# A nanobody against a Peregrinibacteria sulfotransferase domain

The nanobody covers a patch of helices, strands and adjoining loops on a sulfotransferase domain-containing protein from Candidatus Peregrinibacteria. This surface mixes hydrophobic side chains, charged groups and exposed backbone. All structures and effects on binding described here are computed predictions, not measurements.

Target: MAVLLSRSIFFHVPKTGGMWVRSALKNSGVPTHEIGNDMFRFKDTWELRHGIYHANVQDIHPQGRFTFAFVRNPLSWYQSQWAYQMRTGWVGKGPLVTDCRAENFQDFIRYCIKRLPGFLSQLYALYDVDFVGKYECLEEDLVRALHMAGEEFDEHALRNTPPENLGSQSADMNGKCEYTPELRAQLLASEREAVEKYGYGY

Starting nanobody: EVQLVESGGGLVQPGGSLTLSCAASGSISSSNYVAWYRQAPGKKRELVAGILGNGRTRYADSVKGRFTISRDNAKNSVYLQMNSLRAEDTAVYYCAVFELPFGGKDHWGQGTLVTVSS

In silico complex, binder last:
């Protein structure tokens, strides 16, 4: 999914804070226009096999617009993804659902490492954008992206956007989505490309 | 604690040219986004030109074809060549550096005045 702005395009990477970003953009007064699958028919077999809508930059004509997306620490990304699938009942068609479904978080991680090694790194690589912000610095990196793009926006209103209530949903899963030290190391190794590229191993 | 100092501003007649310079007191990473902004009296500050670490440039529509941003990473300096100046280009021009990656700090200069007047 992508969001067209006046001078920029926001590419929504799953589980990297895109709901908060969309709320913050609305509060900031920047005009937004969502670009969905129906507007751009992407025939990437990888997207179809993995059940992930992929709106790469070449398929959306940016016409000089500044492009940006957010990434997230692989450890917390997989926790968020598992919690989401547990909450929603594993109903999608993506490879994390079809190949990695597990009622136990540690088994989920073992399946991801074995069956879809580097999945998140490959997902991030589909988003070749001008600026990559971090979920861990979401508000500041959104403001930076909008300034870099030259968007006219109400920064005060943006910064007053309420946090996503993800903590209360994740709190229902607290203690259920912990890594063992071995699995933590193995996941970081499996996602080494993302870890090194975005500095998450420190 | 990177400090940015703009220079090269002044009074110029319409159609004239100026080169703005921005010198950094500290090291600027080659990956940083560097930009010029301007603020005319009574108006909001606007992006004039930006240059990404990969060399990609962006310009405000009002300055395309007239202004050129460049950077010299060895000198920790950024330049704005302004040609075919117009009265509406009158503003205080600010250099900005956005430290990347990992949510680094943004740095702003104090500004240099450009006045385009007959």
């Amino acid at each position: 999914m992508a969001v067209l702005l006046s001078r920029s395009i926001f590419f929504h990477v799953p589980k990297t804070g895109g709901m908060w970003v969309r709320s913050a953009l609305k509060n900031s007064g920047v005009p937004t226009h969502e670009i969905g699958n129906d507007m751009f028919r992407f025939k990437d077999t990888w997207e179809l096999r993995h059940g992930i809508y992929h709106a790469n930059v070449q398929d959306i004509h940016p016409q000089g617009r500044f492009t940006f997306a957010f990434v997230r620490n692989p450890l917390s990304w997989y926790q968020s993804q598992w919690a989401y699938q547990m909450r929603t009942g594993w109903v999608g068609k993506g490879p994390l659902v079809t190949d990695c479904r597990a009622e136990n978080f540690q088994d989920f991680i073992r399946y991801c490492i074995k069956r879809l090694p580097g999945f998140l790194s490959q997902l991030y690589a589909l988003y070749d954008v001008d600026f990559v912000g971090k979920y861990e610095c979401l508000e500041e990196d959104l403001v930076r992206a909008l300034h870099m793009a030259g968007e006219e926006f109400d920064e005060h209103a943006l910064r007053n956007t309420p946090p996503e209530n993800l903590g209360s949903q994740s709190a229902d899963m607290n203690g259920k989505c912990e890594y063992t030290p071995e699995l933590r190391a193995q996941l970081l190794a499996s996602e080494r490309e993302a870890v090194e590229k975005y500095g998450y191993g420190y | 604690e990177v400090q940015l100092v703009e220079s090269g501003g002044g009074l110029v007649q319409p159609g004239g040219s100026l080169t703005l310079s921005c010198a950094a007191s500290g090291s600027i990473s080659s990956s940083n986004y560097v930009a010029w902004y301007r603020q005319a009296p009574g108006k909001k500050r606007e992006l004039v030109a930006g240059i990404l670490g990969n060399g990609r440039t962006r310009y405000a529509d009002s300055v395309k074809g007239r202004f050129t941003i460049s950077r010299d990473n060895a000198k920790n300096s950024v330049y704005l060549q302004m040609n075919s100046l117009r009265a509406e280009d009158t503003a205080v021009y600010y250099c900005a550096v956005f430290e990347l990656p990992f949510g680094g700090k943004d740095h702003w200069g104090q500004g240099t005045l450009v006045t385009v007047s007959s």

Numbering runs sequentially along each chain, not by an antibody scheme. Each mutant is built on and compared with the best design so far, called the parent sequence.

## Around the target's Arg144 and Met148

The D106P mutant should bind the target far less avidly than the parent sequence. Asp106, in CDR3, packs against the target's Arg144 and forms a salt bridge with it, whereas the mutant has no reliable binding pose. Proline removes the charge and constrains the backbone, and either could be responsible.

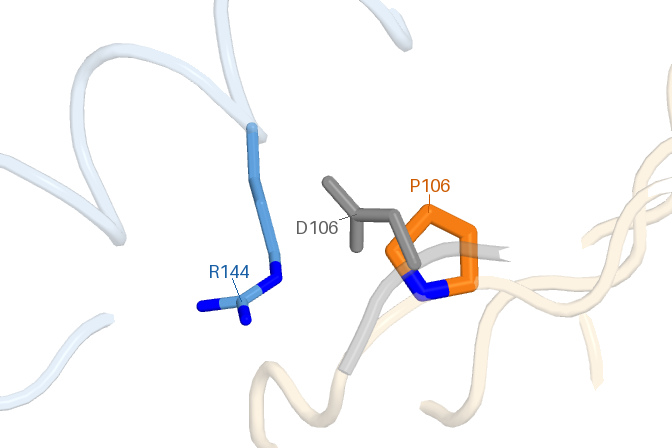
D106P beside the target's Arg144, with the old side chain gray, the new one orange and the target blue. The close-ups each come from a single predicted structure, whose polar contacts are dashed; the text goes by what most predictions agree on, which may be fewer bonds.

In silico, the affinity of R58Y/F98L declines steeply. In CDR2, Arg58 hydrogen-bonds to the backbone of target Arg7, Gly64 and Ala149 and lies against target Phe66, while Phe98 in CDR3 rests on target Met148. The mutant cannot be placed with confidence, and this pair alone cannot tell us which mutation is at fault.

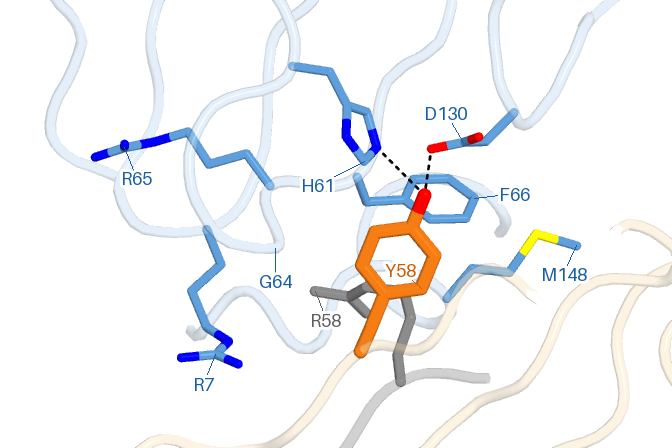
R58Y among target residues including Arg7, Gly64 and Phe66.

L100H in the binder produces much looser predicted binding. Leu100, in CDR3, nestles against the target's Phe131 and Met148, and no convincing complex forms with histidine. A polar ring probably suits these greasy neighbours poorly.

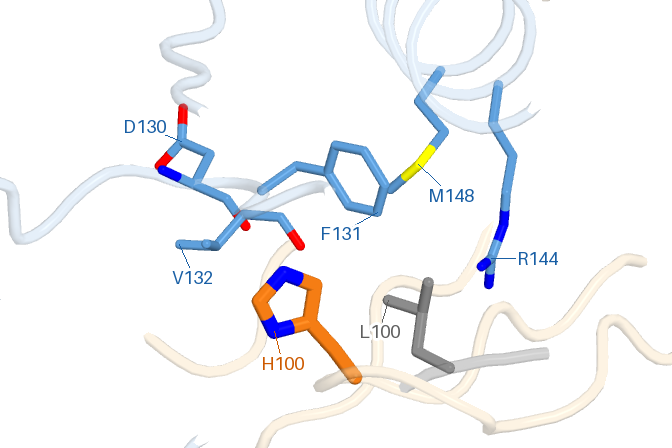
L100H near the target's Phe131, Val132 and Met148.

It would seem that F98V/G104Q leaves computed affinity far lower. Valine may fall short of target Met148, which Phe98 reaches, and glutamine may crowd the spot where Gly104 in CDR3 hydrogen-bonds through its backbone to target Arg144. The pose is uncertain, and the two effects cannot be separated.

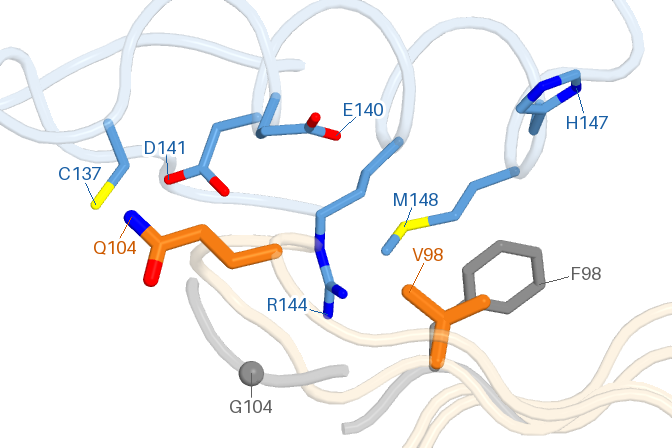
F98V/G104Q laid onto the earlier pose, near the target's Asp141, Arg144 and Met148.

In the L100K mutant, the modelled bond with the target is much weaker than in the parent sequence. No dependable pose emerges. Lysine would bring a charge to where leucine meets the target's Phe131 and Met148, presumably at a high cost in lost hydration.

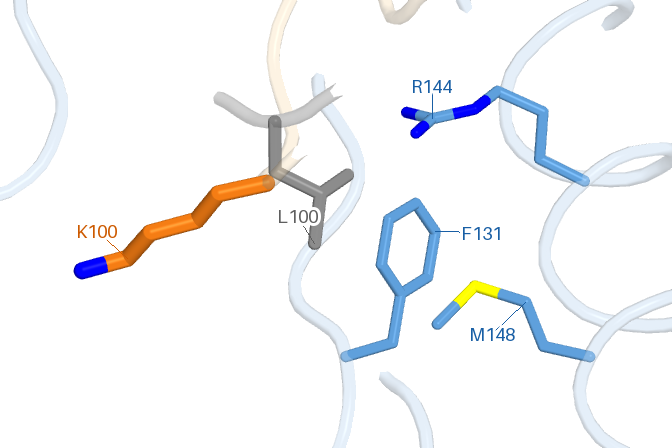
L100K with the target's Phe131, Arg144 and Met148.

R56T/E99Y is expected to bind far less avidly. Arg56 in CDR2 forms a salt bridge with target Asp130, which threonine cannot reproduce. Glu99 in CDR3 bonds to target Arg144 through its backbone, so the effect of tyrosine is harder to read. The complex is poorly defined, and either mutation may contribute.

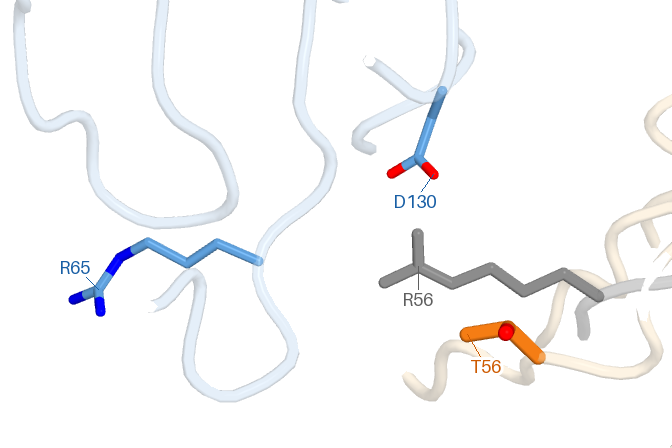
R56T beside the target's Arg65 and Asp130.

Computed affinity falls sharply with D106Y. Here too there is no trustworthy pose. Tyrosine lacks proline's backbone constraint yet also fares badly, which points to the lost salt bridge with target Arg144 as a shared cause.

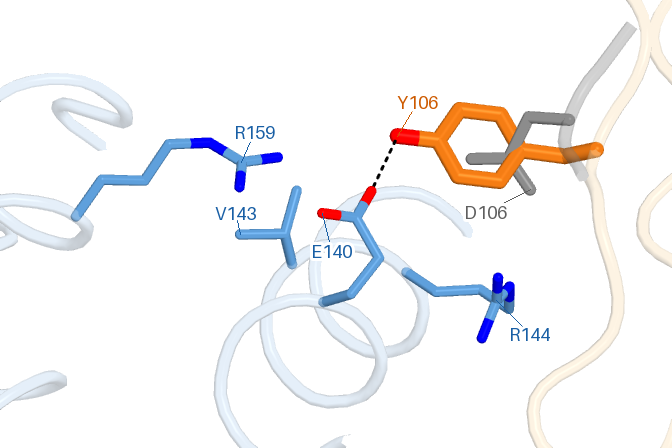
D106Y near the target's Glu140, Val143, Arg144 and Arg159.

F98L alone produces much looser binding in the prediction. The binder no longer settles into a clear position, suggesting that leucine cannot replace the broad aromatic face against target Met148. This mutation could account for the R58Y/F98L result by itself.

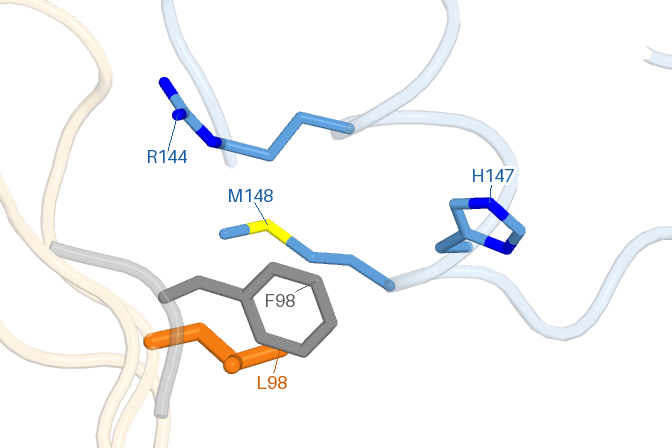
F98L beside the target's Arg144, His147 and Met148.

Y33F/G104P appears to leave modelled affinity far lower. Tyr33 in CDR1 leans on target Met148 and hydrogen-bonds to its backbone, and phenylalanine lacks the hydroxyl for that bond. Proline may also distort the Gly104 backbone that meets target Arg144. With both changed and no credible pose, neither can be singled out.

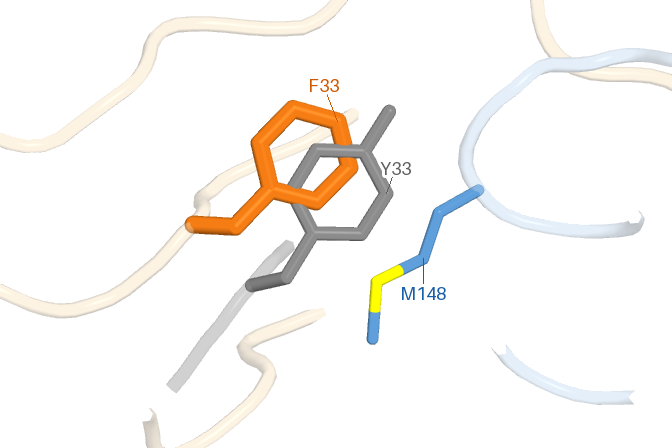
Y33F beside the target's Met148.

With L100Y, the predicted bond with the target is weaker. Tyrosine keeps leucine's contact with target Phe131 but loses target Met148, while the binder's Phe98 picks up target Arg144. The ring can apparently be accommodated, though it fits less well than leucine. The starting design remains the parent sequence.

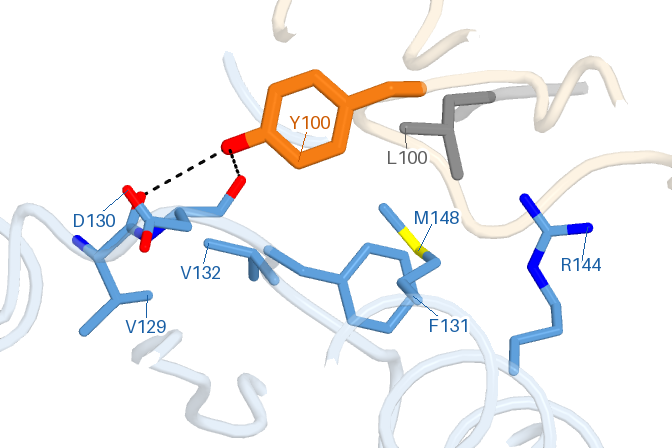
L100Y among target residues including Phe131, Arg144 and Met148.

## The CDR3 tip and the target's strand at Val132

The F102W mutant should bind more avidly than the parent sequence, according to the prediction. Phe102 touches the target's Lys134, Tyr198 and Gly199. Tryptophan keeps these, reaches target Val132 and Lys197, and hydrogen-bonds to the latter's backbone. Its larger ring and indole NH plausibly explain the gain, and F102W is carried forward.

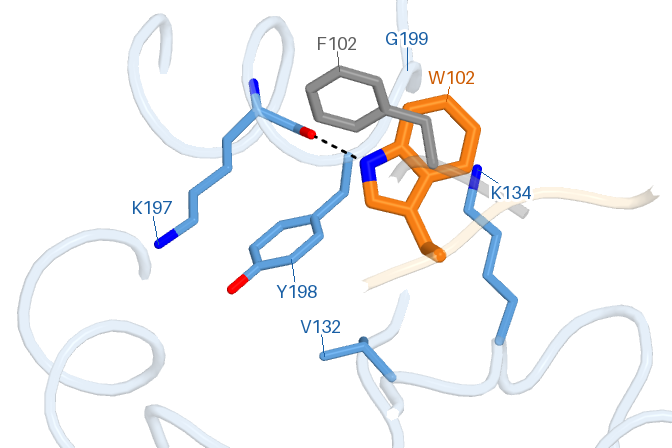
F102W with the target's Val132, Lys134, Lys197 and Tyr198, the old binder laid onto the new pose.

In silico, affinity drops steeply with P101I. In the new parent sequence, Pro101 makes a main-chain hydrogen bond with target Val132, whereas isoleucine finds no lasting contact. Trp102 also slips off that valine, and the framework's Asp61 loses a salt bridge to target Arg7. Proline may hold this tryptophan-bearing loop in register.

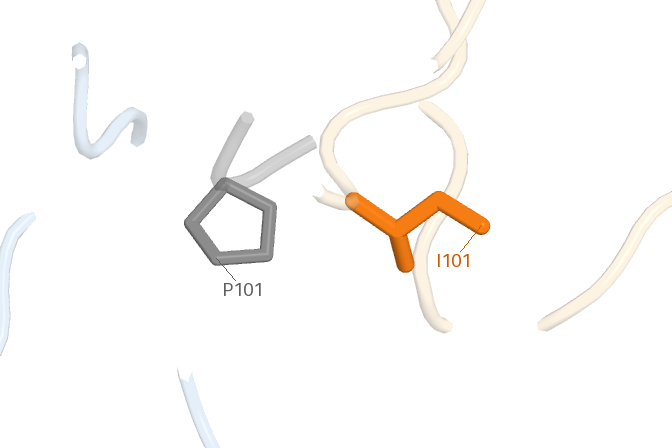
P101I, with the old binder laid onto the new pose.

P101F likewise produces much looser predicted binding. Phenylalanine finds no stable partner, the backbone bond to target Val132 goes, and Trp102 loses its hydrogen bond to target Lys197. Again the likely problem is loop shape in this sequence context.

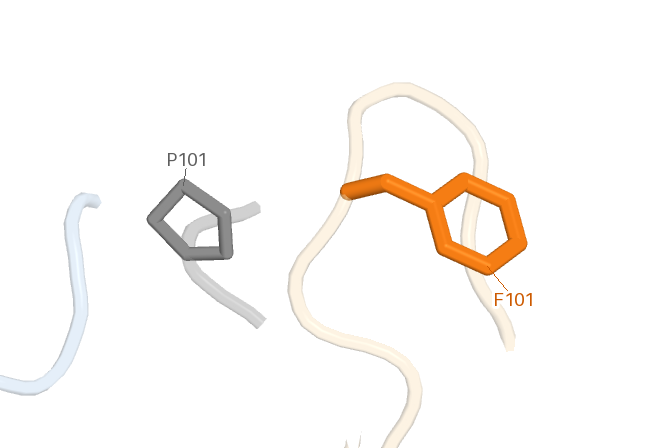
P101F, with the old binder superimposed on the new pose.

It would seem that L100F leaves computed affinity far lower. Phenylalanine still meets the target's Phe131 and Met148, but gives up the contact leucine now has with target Asp130. Pro101 and Trp102 lose their hydrogen bonds to target Val132 and Lys197, so the bulkier ring probably displaces the neighbouring loop.

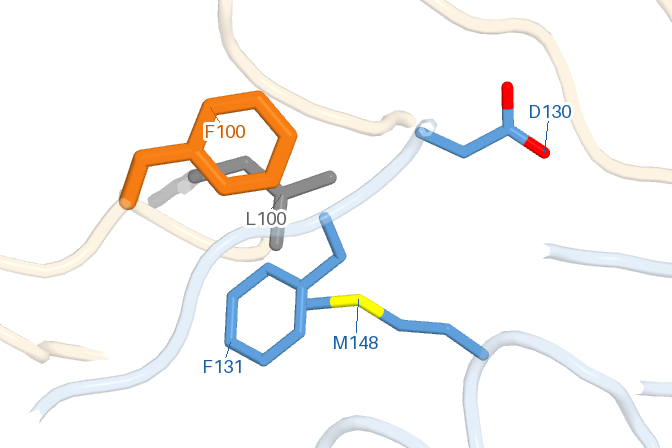
L100F with the target's Asp130, Phe131 and Met148, the old binder laid onto the new pose.

In the W102G mutant, the modelled bond with the target is stronger. The indole's contacts vanish, but Gly102 takes over from Pro101 in pairing with the backbone of target Val132. Pro101 now rests on target Tyr198, and the Gly103 backbone bonds to target Asp141. Glycine seems to let the main chain lie closer, a different solution from tryptophan's. This mutant becomes the parent sequence.

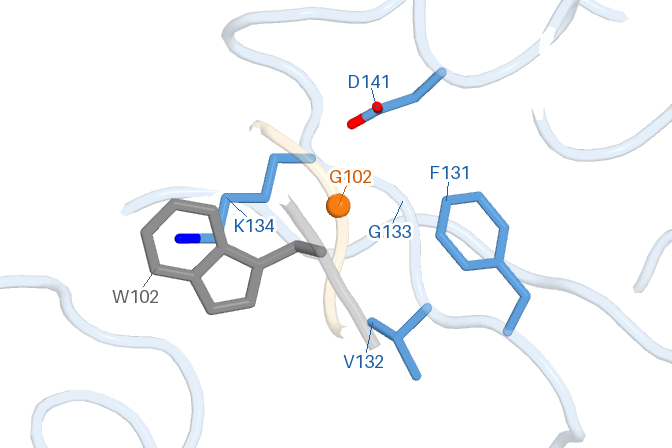
W102G near the target's Val132, Lys134 and Asp141, the old binder laid onto the new pose.

## CDR2 at the target's Phe66, together with CDR3

R58F/P101I is expected to bind more avidly than the parent sequence. Phe58 gives up arginine's hydrogen bonds to the target backbone but stays against target Phe66, now joined by the binder's Tyr33. Arg56 gains a bond to the backbone of target Arg65, and Asp61 regains the bridge to target Arg7 that it lost with W102G, although Leu100 lifts off target Phe131 and Met148. Ile101 keeps proline's contact with target Tyr198, perhaps because the adjacent glycine now lets the loop accommodate it. Neither mutation can be credited alone, and both are carried forward.

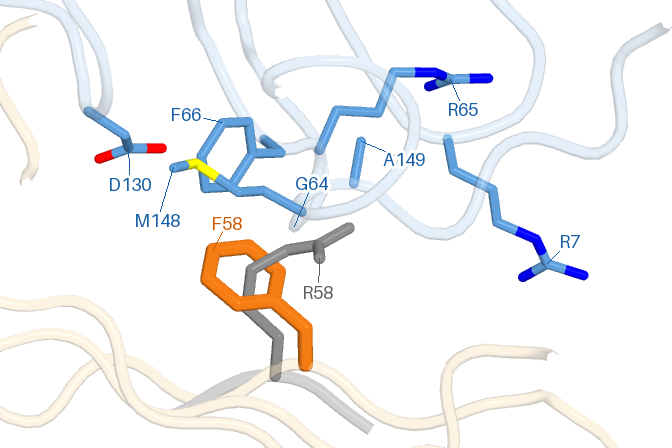
R58F among target residues including Arg7, Arg65, Phe66 and Ala149.

In silico, the affinity of F58Y/D106E is about on par with the parent sequence. Tyr58 keeps target Phe66, touches target Arg65 and hydrogen-bonds to target Asp130, while Glu106 preserves the salt bridge to target Arg144. Both changes look conservative, though opposing effects could cancel. The added contacts bring no evident gain, and neither mutation is kept.

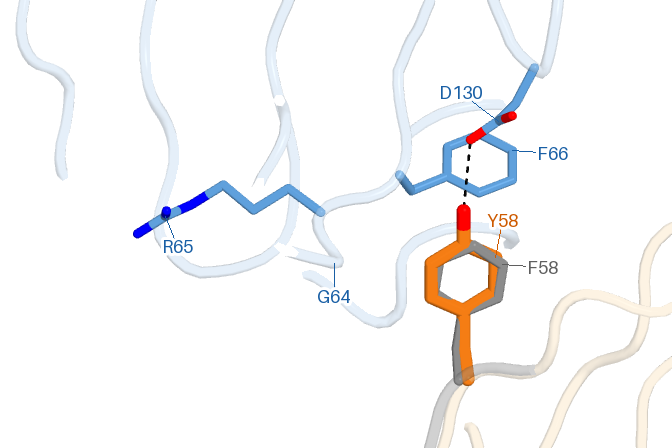
F58Y with the target's Gly64, Arg65, Phe66 and Asp130.

I101R/G102F produces looser predicted binding. Arg101 leaves target Tyr198 without finding another partner, and Phe102 trades the backbone bond with target Val132 for contact with target Lys134. Leu100 recovers its hydrophobic packing, but it, Gly103 and Gly104 all lose backbone bonds to the target. The pair probably disrupts the close main-chain fit, and the parent sequence stands.

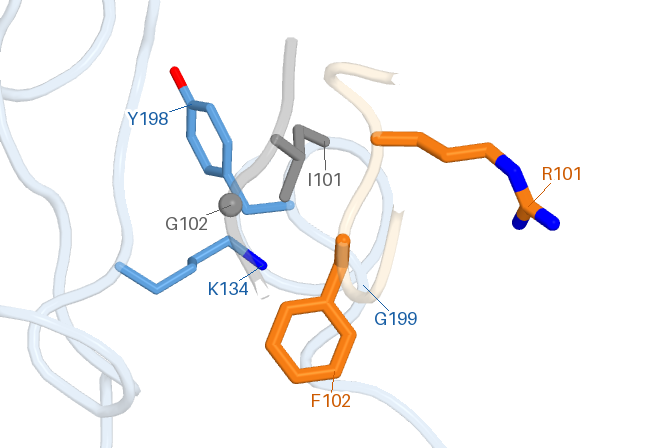
I101R/G102F near the target's Lys134, Tyr198 and Gly199, the old binder laid onto the new pose.

## The interface as a whole

The best design differs from the start by R58F/P101I/F102G. It is predicted to bind far better, with a confidently modelled interface.

Final nanobody: EVQLVESGGGLVQPGGSLTLSCAASGSISSSNYVAWYRQAPGKKRELVAGILGNGRTFYADSVKGRFTISRDNAKNSVYLQMNSLRAEDTAVYYCAVFELIGGGKDHWGQGTLVTVSS

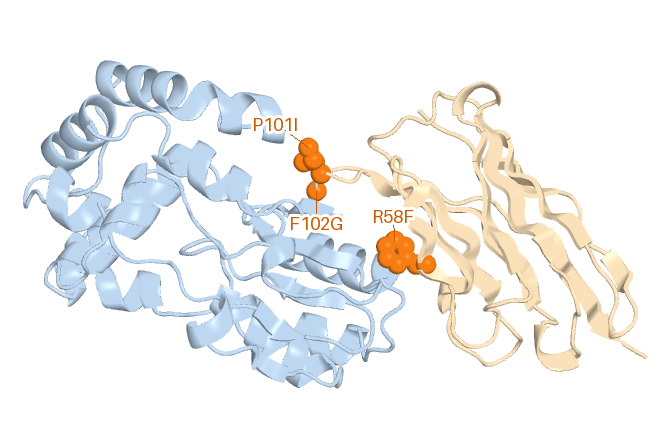
The final complex, with the target pale blue, the binder pale orange and side chains that differ from the start as orange spheres.

Along the target's helix, the predictions favor an aromatic Phe98 against target Met148 and an acid at binder position 106 facing target Arg144, with glutamate apparently an acceptable substitute for aspartate. Leucine is preferred at 100 over histidine, lysine, tyrosine and phenylalanine, although its final contact is a backbone bond to target Val132. The binder's Tyr33, Arg56 and Gly104 seem worth keeping, but each is tested only alongside another mutation.

At target Phe66, an aromatic residue at binder position 58 works in the final context. At the CDR3 tip, the predictions favor Gly102 for backbone pairing with target Val132, next to a nonpolar residue at 101 against target Tyr198. They argue against shrinking Phe98, removing the charge at 106, replacing Pro101 while tryptophan follows it, or putting arginine and phenylalanine together at 101 and 102.